Mutating a minibinder against a Ruegeria cyclase domain protein

The target was an adenylate/guanylate cyclase domain-containing protein from Ruegeria.

Target sequence: MGGKRANATVLFCDIRGFTALSENLAPEATIDLLNTFYTLMFEAVTSNGGIVSLMLGDGLMALFGVPQPLNNTAQCAVAAGHEMHSMIEMLNQDRLADGERNLRIGIGIATGEVVAGYAGTDNRATYTCIGSAVNLAARLEAETQNTGSRILVDQETLDLLDGVDIQETFGGTQIKGFSDPLDIHAL

Starting minibinder: MKDLKDLSAKERLELFAEERKEQFEAALKFMKEELGDDGDEDDFEFVKEFEEKFNKKFNSFMKKIEKNQ

Computed backbone of the complex, before any changes:
Amino acid sequence: MGGKRANATVLFCDIRGFTALSENLAPEATIDLLNTFYTLMFEAVTSNGGIVSLMLGDGLMALFGVPQPLNNTAQCAVAAGHEMHSMIEMLNQDRLADGERNLRIGIGIATGEVVAGYAGTDNRATYTCIGSAVNLAARLEAETQNTGSRILVDQETLDLLDGVDIQETFGGTQIKGFSDPLDIHAL
Amino acid sequence: MKDLKDLSAKERLELFAEERKEQFEAALKFMKEELGDDGDEDDFEFVKEFEEKFNKKFNSFMKKIEKNQ
């Protein structure tokens, strides 16, 4: 049973305003939209070496560097985040042609130590984790609504990137669950 | 249980939501067990908020499914 300590990069992604977007959709259109969304997001995550840990209704949590070590976990996660946005932009071109509203997503990424392992029962096990990196990634995703950013990363993730183009830095940001203010970076 | 092809779209949405809830509850149990009695207060608070946020979204989603009858 018990989890295993590991260093990982955690990514949270959420659809902005999904309730309002889906309000006028028939059940058939809603299930088709969700299937399309998850298909695209799974591809972006897995093609960059990550796994999808949880599907959270209108979002997901993905892990990089667990269960197997991954070289450059932070770089892989950021690449996945950019690809996720690119796939949403392509989907939006198709949706616009059909007279449908654009999807928007927000992404939060953090790196640090986690306790990770399998949860669930016999045939329904899922791989998941807990730790401050999970907490921070989730809060960064939520913070994208306040900043208008596409991807927010913590300092630890940024320090592991090479040649990244930072759009904006929000210095000294107070994040719930963290006693010291944090620098967070829009990519 | 019926084959997916025999389910209505509403029934497929309900199944989708229930499967996500089952996975979430398993993950939540793992998180609580790994925190144990000695967990960081901030991690306990995160797990509580994570659960509350998920339940709010799940309940809202199920309400919408019922309305689209």
């Amino acid at each position: 049973m018990g989890g295993k300590r590991a260093n990982a990069t955690v990514l949270f992604c959420d659809i902005r305003g999904f309730t309002a977007l889906s309000e006028n959709l028939a059940p058939e259109a809603t299930i088709d939209l969700l299937n399309t969304f998850y298909t695209l997001m799974f591809e972006a995550v897995t093609s960059n070496g990550g796994i999808v840990s949880l599907m959270l209704g209108d979002g997901l949590m993905a892990l990089f560097g667990v269960p197997q070590p991954l070289n450059n976990t932070a770089q892989c996660a950021v690449a996945a985040g950019h690809e996720m946005h690119s796939m949403i932009e392509m989907l939006n071109q198709d949706r616009l042609a059909d007279g449908e509203r654009n999807l928007r997503i927000g992404i939060g990424i953090a790196t640090g130590e986690v306790v990770a392992g399998y949860a669930g029962t016999d045939n329904r096990a899922t791989y998941t984790c807990i730790g401050s990196a999970v907490n921070l990634a989730a809060r960064l995703e939520a913070e994208t609504q306040n900043t208008g950013s596409r991807i927010l990363v913590d300092q630890e993730t940024l320090d592991l990137l090479d040649g990244v183009d930072i759009q904006e830095t929000f210095g000294g940001t107070q994040i719930k669950g963290f006693s010291d203010p944090l620098d967070i970076h829009a990519l | 249980m019926k084959d997916l092809k025999d389910l209505s779209a509403k029934e497929r949405l309900e199944l989708f939501a229930e499967e996500r809830k089952e996975q979430f509850e398993a993950a939540l149990k793992f998180m609580k067990e790994e925190l144990g009695d000695d967990g960081d207060e901030d991690d306990f608070e995160f797990v509580k908020e994570f659960e509350e946020k998920f339940n709010k979204k799940f309940n809202s989603f199920m309400k919408k499914i019922e309305k689209n009858q």

Every structure and binding outcome below was computed, not measured.

Variant 1, p.Val47Phe/p.Glu49Arg, was predicted to diminish binding sharply. In binder helix 2, Val47 had grazed target Ile130, and Glu49 had formed salt bridges with target Arg139 and Lys176. The variant could not be placed reliably, so its contacts were unknown, but reversing the charge beside that basic pair was a plausible cause.

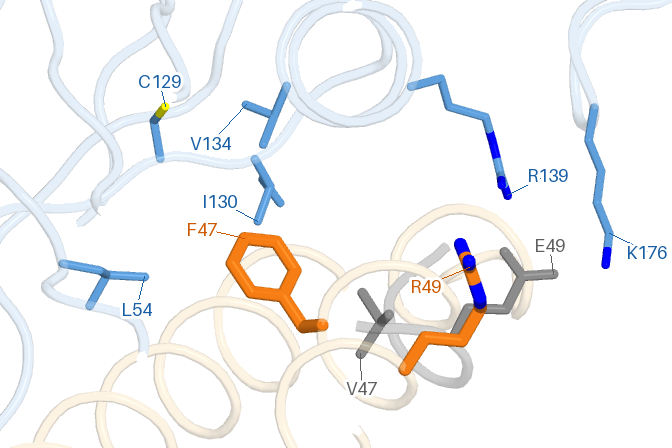
Binder p.Val47Phe/p.Glu49Arg near target Ile130, Arg139 and Lys176, with old side chains gray, new ones orange and target residues blue. Each close-up shows one of several predicted models, with close polar atoms joined by dashes; the description keeps to bonds found in a majority of the models.

Variant 2, p.Glu33Phe/p.Lys64Gln, left predicted binding essentially unchanged. In helix 1, Phe33 rested on target Met1, which the glutamate had only brushed. In helix 2, Gln64 kept the lysine's contacts with target Ser22 and Glu23 and added hydrogen bonds to Ser22. The starting design remained the incumbent.

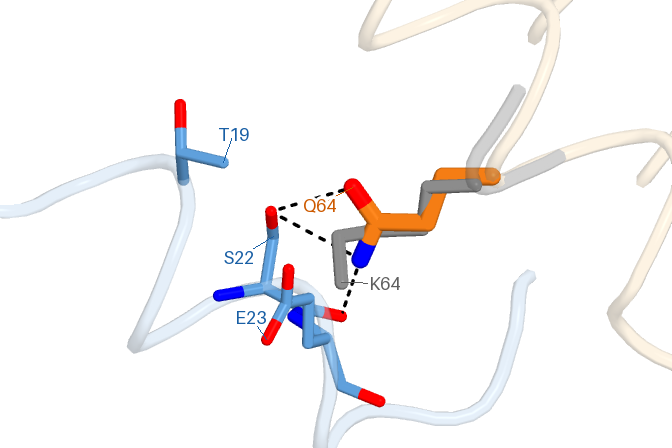
Binder p.Lys64Gln beside target Ser22 and Glu23.

With variant 3, p.Arg12His/p.Glu49Lys, predicted affinity decreased steeply. His12 in helix 1 lost the arginine's faint contact with target Ile31. Lys49 replaced the salt bridges with a positive charge close to target Lys176. Both basic replacements at binder position 49 had now fared badly, suggesting that this patch needs an acid.

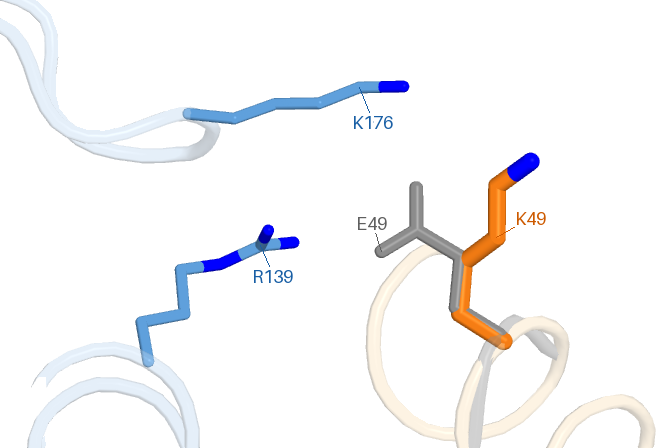
Binder p.Glu49Lys with target Arg139 and Lys176.

Variant 4, p.Ala26Pro/p.Ala27Leu, ranked worse. Midway along helix 1, Pro26 kept the contact with target Ala119 and added Gly120, while Leu27 met target Leu54 and Thr128 as the alanine had. Binder Glu22 lost its salt bridge to target Arg124. Proline may have strained the helix, or leucine may have crowded a close fit.

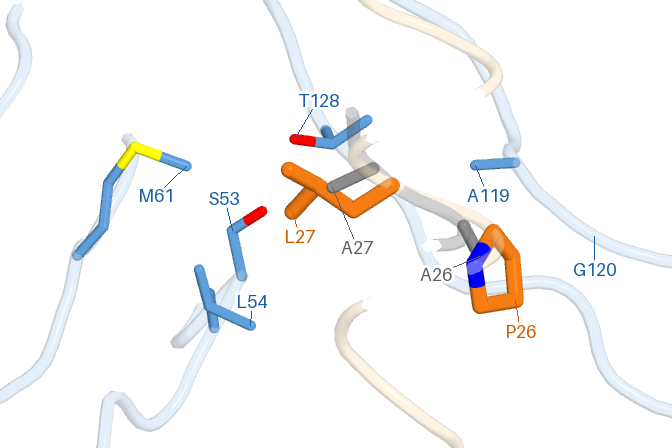
Binder p.Ala26Pro/p.Ala27Leu against target Leu54, Ala119, Gly120 and Thr128.

For variant 5, p.Glu33Met/p.Glu34Asp, predicted binding was much weaker. Met33 made no lasting target contact. Asp34, near the end of helix 1, stayed on target Val115 and touched Ile130, but lacked the glutamate's hydrogen bond to the backbone of target Gly3, perhaps because it was too short.

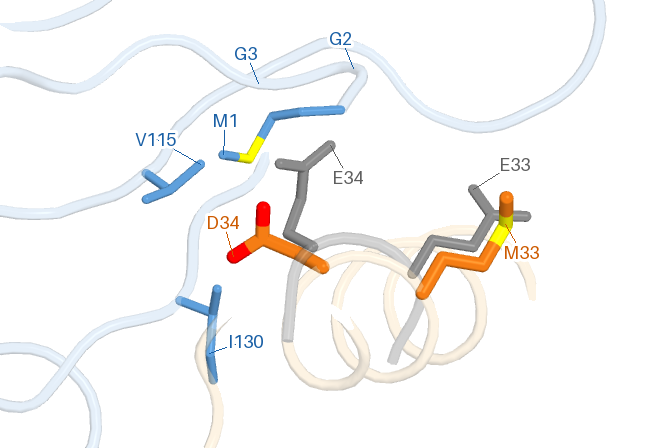
Binder p.Glu33Met/p.Glu34Asp near target Met1, Gly3, Val115 and Ile130.

Variant 6, p.Phe30Leu/p.Phe50Leu, greatly reduced predicted binding. Phe30 in helix 1 had spread across the target's strands. Leucine kept Gly117, Ala119 and Thr128 there but lost Gly3, Ala116 and Cys129. In helix 2, Leu50 retained target Leu56 but gave up Phe12 and Leu54. The smaller side chains apparently could not cover the same surface, though the cost of each was not separated.

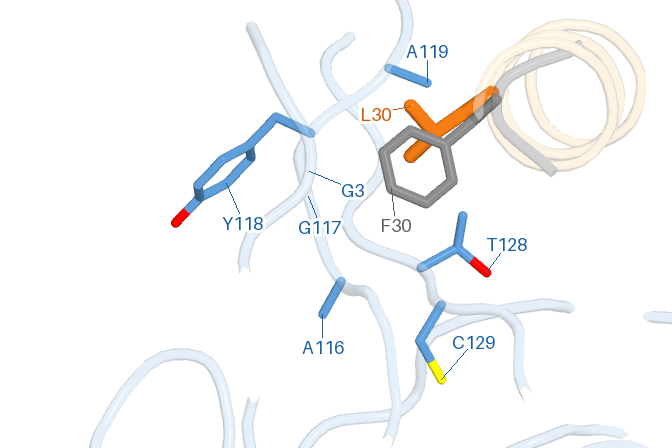
Binder p.Phe30Leu over target Gly3, Ala116, Gly117, Ala119, Thr128 and Cys129.

With variant 7, p.Glu18Lys/p.Asp43Ala, predicted affinity increased. Position 18 in helix 1 had no steady partner before or after, and position 43 in helix 2 merely skimmed target Asn135 in both designs. Elsewhere, binder Lys10 reached target Pro27 and binder Phe54 reached target Leu56, while binder Glu22 lost its salt bridge to target Arg124. The mutated residues' own contacts did not explain the gain. This variant became the incumbent.

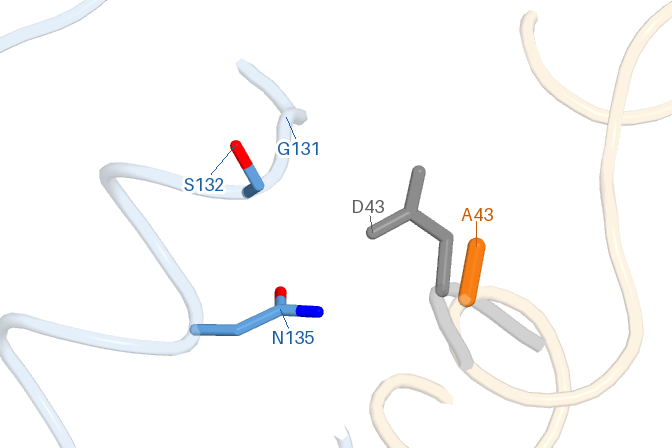
Binder p.Asp43Ala near target Gly131, Ser132 and Asn135.

Variant 8, p.Gln23Asn/p.Ala26Ile, ranked far worse. Gln23 in helix 1 had lain against target Leu54 and Thr126 and hydrogen-bonded to the Met55 backbone. The shorter asparagine traded all this for a hydrogen bond to target Arg124. Ile26 extended beyond target Ala119 to Gly120 and Arg124, and its bulk may have suited the spot poorly.

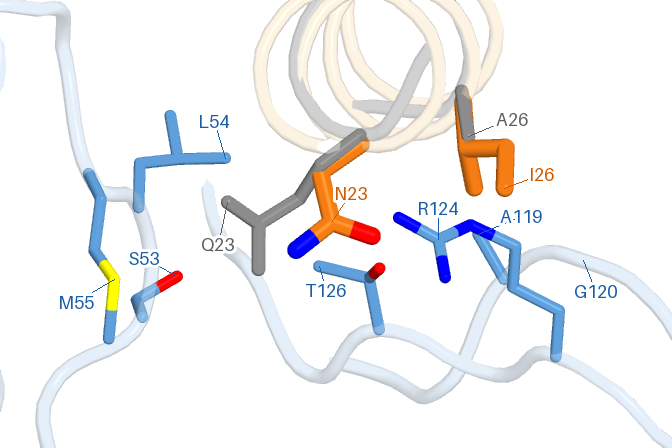
Binder p.Gln23Asn/p.Ala26Ile with target Leu54, Met55, Ala119, Gly120 and Arg124.

Variant 9, p.Phe30Tyr/p.Glu34Asn, was predicted to diminish binding. Tyr30 gained hydrogen bonds to the backbone of target Ala116 and Gly117 but lost contact with Gly3 and Cys129. Asn34 stayed on target Val115 without the hydrogen bond to Gly3. The new polar contacts seemed not to repay these losses.

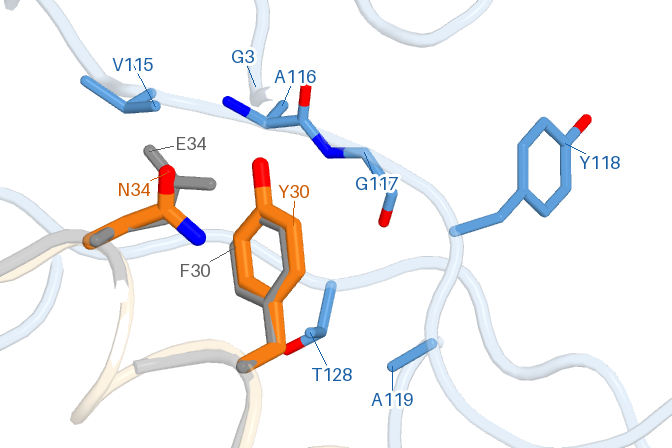
Binder p.Phe30Tyr/p.Glu34Asn near target Gly3, Val115, Ala116 and Gly117.

For variant 10, p.Gln23Glu/p.Asn68Gln, predicted binding was stronger. Glu23 exchanged the glutamine's contacts with target Leu54, Met55 and Thr126 for a salt bridge to Arg124. In the binder's C-terminal tail, Asn68 had been only loosely near target Leu25 and Pro27, whereas the longer Gln68 hydrogen-bonded to the Leu25 backbone and leaned on Pro27. Either change could have helped. Both were carried forward in the new incumbent, alongside Lys18 and Ala43.

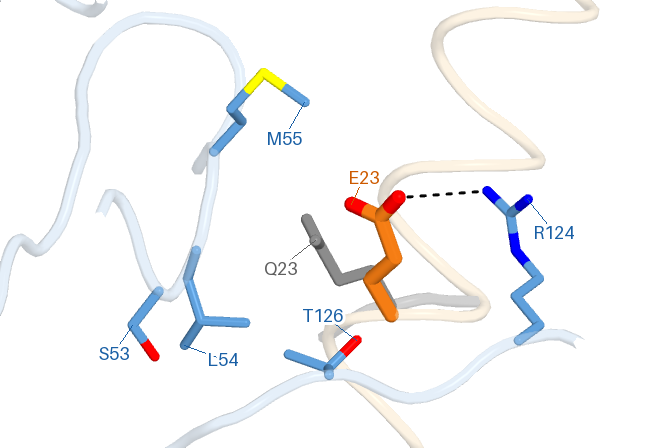
Binder p.Gln23Glu with target Leu54, Met55, Arg124 and Thr126.

Variant 11, p.Phe46Leu/p.Phe61Gln, lowered predicted affinity markedly. Both positions lie in helix 2. Leu46 still met target Val134, Asn135 and Ala138, and Gln61 kept target Thr30 and added Ile31. However, binder Ala9 and Leu13 came away from target Pro27, and Leu13 also left Thr30. Losing the rings may have loosened the fit, despite new salt bridges elsewhere.

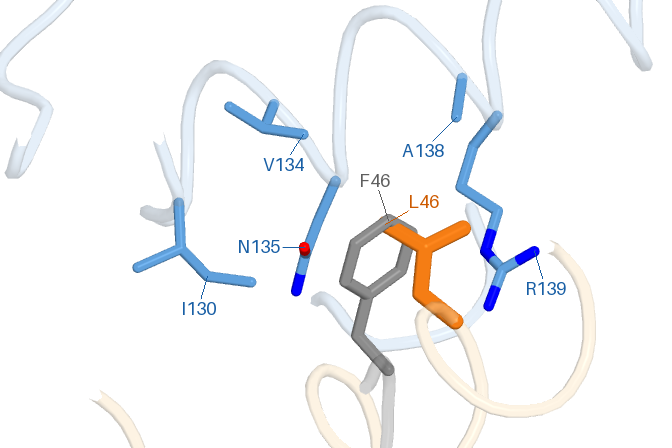
Binder p.Phe46Leu against target Val134, Asn135 and Ala138.

Variant 12, p.Ala27Lys/p.Phe46Ala, ranked much worse. Lys27 kept the alanine's neighbours and added hydrogen bonds to target Ser53 and Thr126, but binder Glu23 lost its salt bridge to target Arg124. Ala46 gave up the ring's packing against the target helix, leaving only a backbone hydrogen bond to Asn135. Crowding at one site and a gap at the other were both plausible.

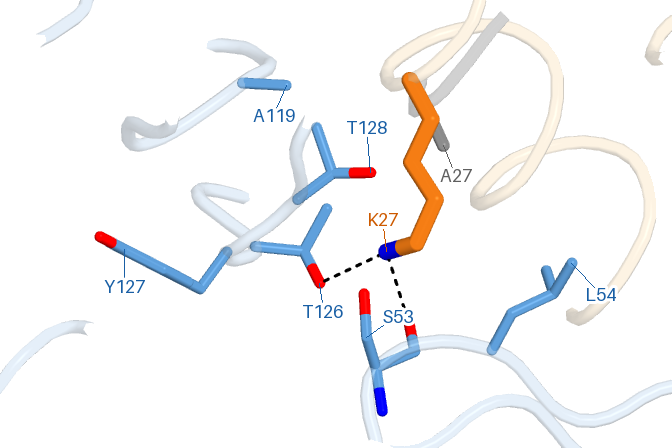
Binder p.Ala27Lys among target Ser53, Leu54, Thr126 and Thr128.

With variant 13, p.Lys57Gln/p.Phe61Gln, predicted binding was heavily reduced. Lys57 in helix 2 had formed salt bridges with target Asp14 and Asp58. Gln57 instead touched target Phe18 and hydrogen-bonded to Thr19 and Asp58. Gln61 bonded to target Ser22 and Thr30, but binder Ala9 and Leu13 again left target Pro27. Neutral amides appeared to be poor substitutes for the charge and the ring.

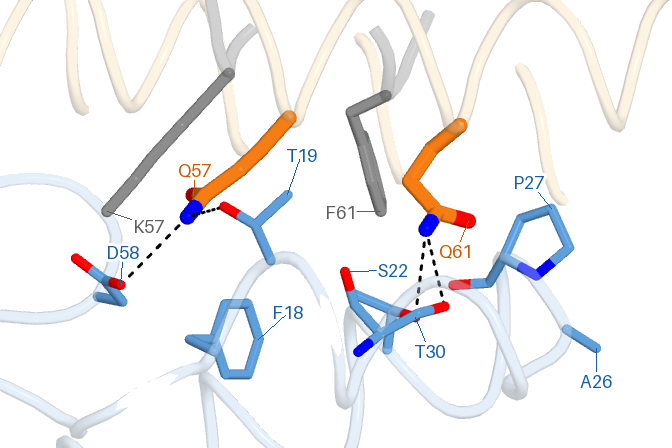
Binder p.Lys57Gln/p.Phe61Gln near target Thr19, Ser22, Thr30 and Asp58, with the old binder laid onto the new pose.

Variant 14, p.Glu19Met/p.Glu34Gln, gave weaker predicted binding. In helix 1, Met19 largely lost the glutamate's contact with target Arg124. Gln34 preserved the hydrogen bond to target Gly3 and swapped Gly2 for Ile130, which binder Leu35 no longer touched. Keeping that bond was not enough here, and the removal of either acid may have mattered.

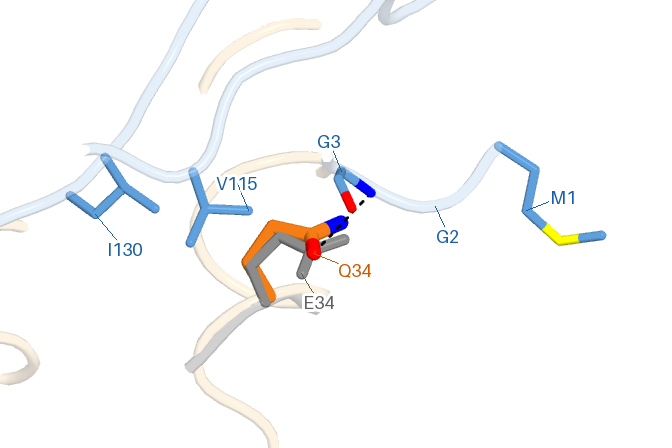
Binder p.Glu34Gln with target Gly2, Gly3, Val115 and Ile130.

For variant 15, p.Ala27Gln/p.Ser60Leu, predicted affinity decreased substantially. Leu60 in helix 2 only brushed target Thr19, where serine had had no partner. Gln27 added hydrogen bonds to target Ser53 and Thr128, but the salt bridge from binder Glu23 to target Arg124 broke again. Every larger residue tried at binder position 27 had accompanied a decline, suggesting limited room.

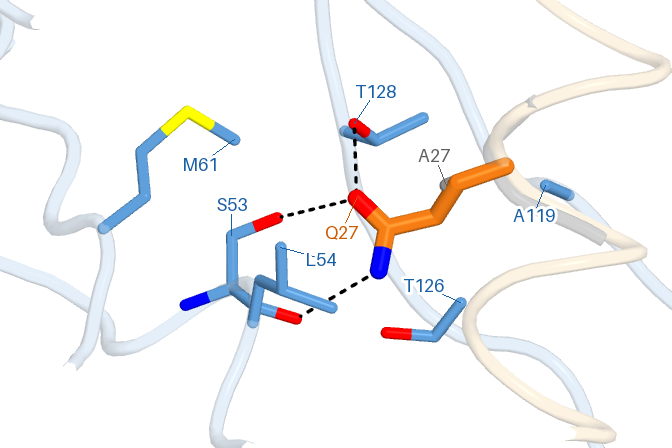
Binder p.Ala27Gln among target Ser53, Leu54, Thr126 and Thr128.

Variant 16, p.Phe16Leu/p.Phe46His, was predicted to diminish binding severely. Phe16 in helix 1 had rested on target Leu34 and Tyr38, whereas leucine scarcely reached Leu34. His46 hydrogen-bonded to target Asn135 and the Gly177 backbone but left Val134 and Ala138. Reduced hydrophobic contact at both sites was a likely explanation.

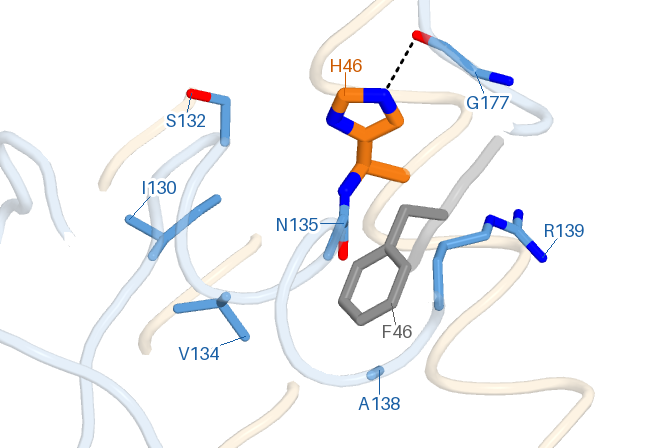
Binder p.Phe46His near target Val134, Asn135, Ala138 and Gly177.

Variant 17, p.Arg12Phe/p.Lys64Tyr, ranked about level with the incumbent and was not kept. Phe12 lay on target Ile31, as the arginine had. Tyr64 stayed against target Glu23 and replaced the lysine's hydrogen bond to Ser22 with bonds to Leu25 and Thr30. Binder Gln68 lost its own bond to target Leu25, so the changes may have cancelled.

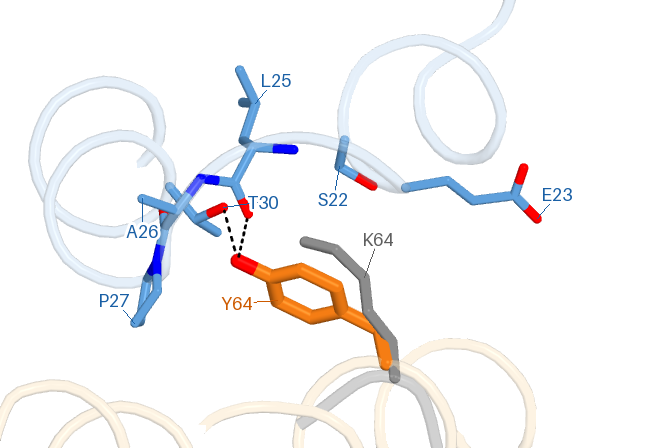
Binder p.Lys64Tyr with target Ser22, Glu23, Leu25 and Thr30.

With variant 18, p.Lys10Phe/p.Lys64Glu, predicted binding was reduced. Phe10, early in helix 1, made firmer contact with target Pro27 than the lysine had. Glu64 lost the hydrogen bond to target Ser22 and put a negative charge beside target Glu23. Since glutamine and tyrosine had been tolerated there, repulsion was a reasonable suspect.

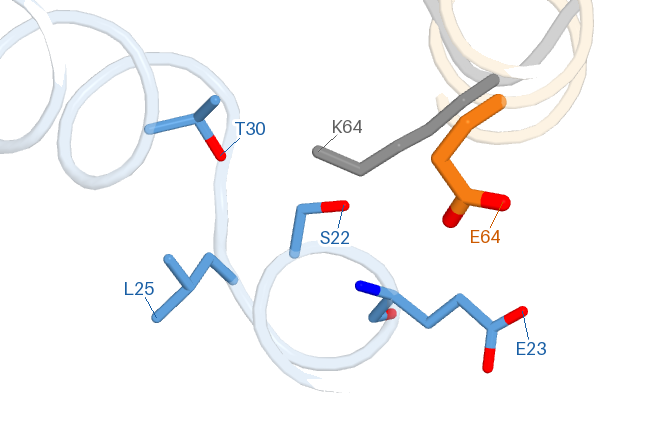
Binder p.Lys64Glu beside target Ser22 and Glu23.

The best design overall was variant 10, carrying p.Glu18Lys/p.Gln23Glu/p.Asp43Ala/p.Asn68Gln. It ranked better than the start and had a confidently predicted interface.

Final minibinder: MKDLKDLSAKERLELFAKERKEEFEAALKFMKEELGDDGDEDAFEFVKEFEEKFNKKFNSFMKKIEKQQ

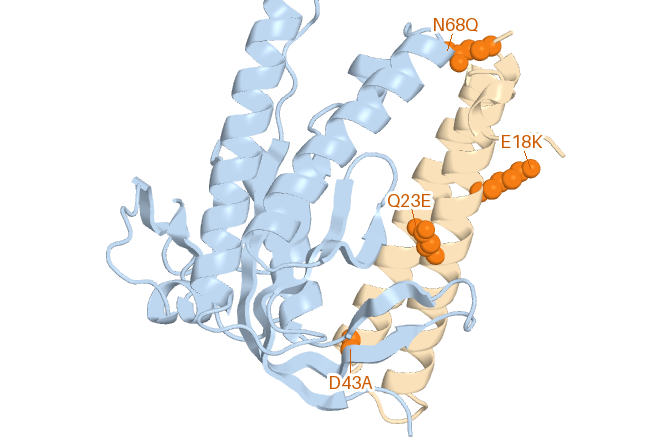
The final complex, with the target pale blue, the binder pale orange and side chains that differ from the start as orange spheres.

Because mutations came in pairs, each preference below is an inference. The predictions favored phenylalanine at binder position 30 over the target's strands, at 50 against target Phe12, Leu54 and Leu56, and at 16, 46 and 61 against the target's helices. Alanine suited binder positions 26 and 27, close against those strands.

Around this core, the predictions favored binder Glu49 facing target Arg139 and Lys176, binder Lys57 facing target Asp14 and Asp58, and binder Glu23 facing target Arg124. They also favored binder Glu34 and Gln68, which reached the target backbone at Gly3 and Leu25. Binder positions 12, 33 and 64 allowed some variation. The changes to avoid were smaller or more polar replacements for those phenylalanines, larger residues at 26 or 27, a positive charge at 49 and a negative charge at 64, even when a replacement offered extra hydrogen bonds.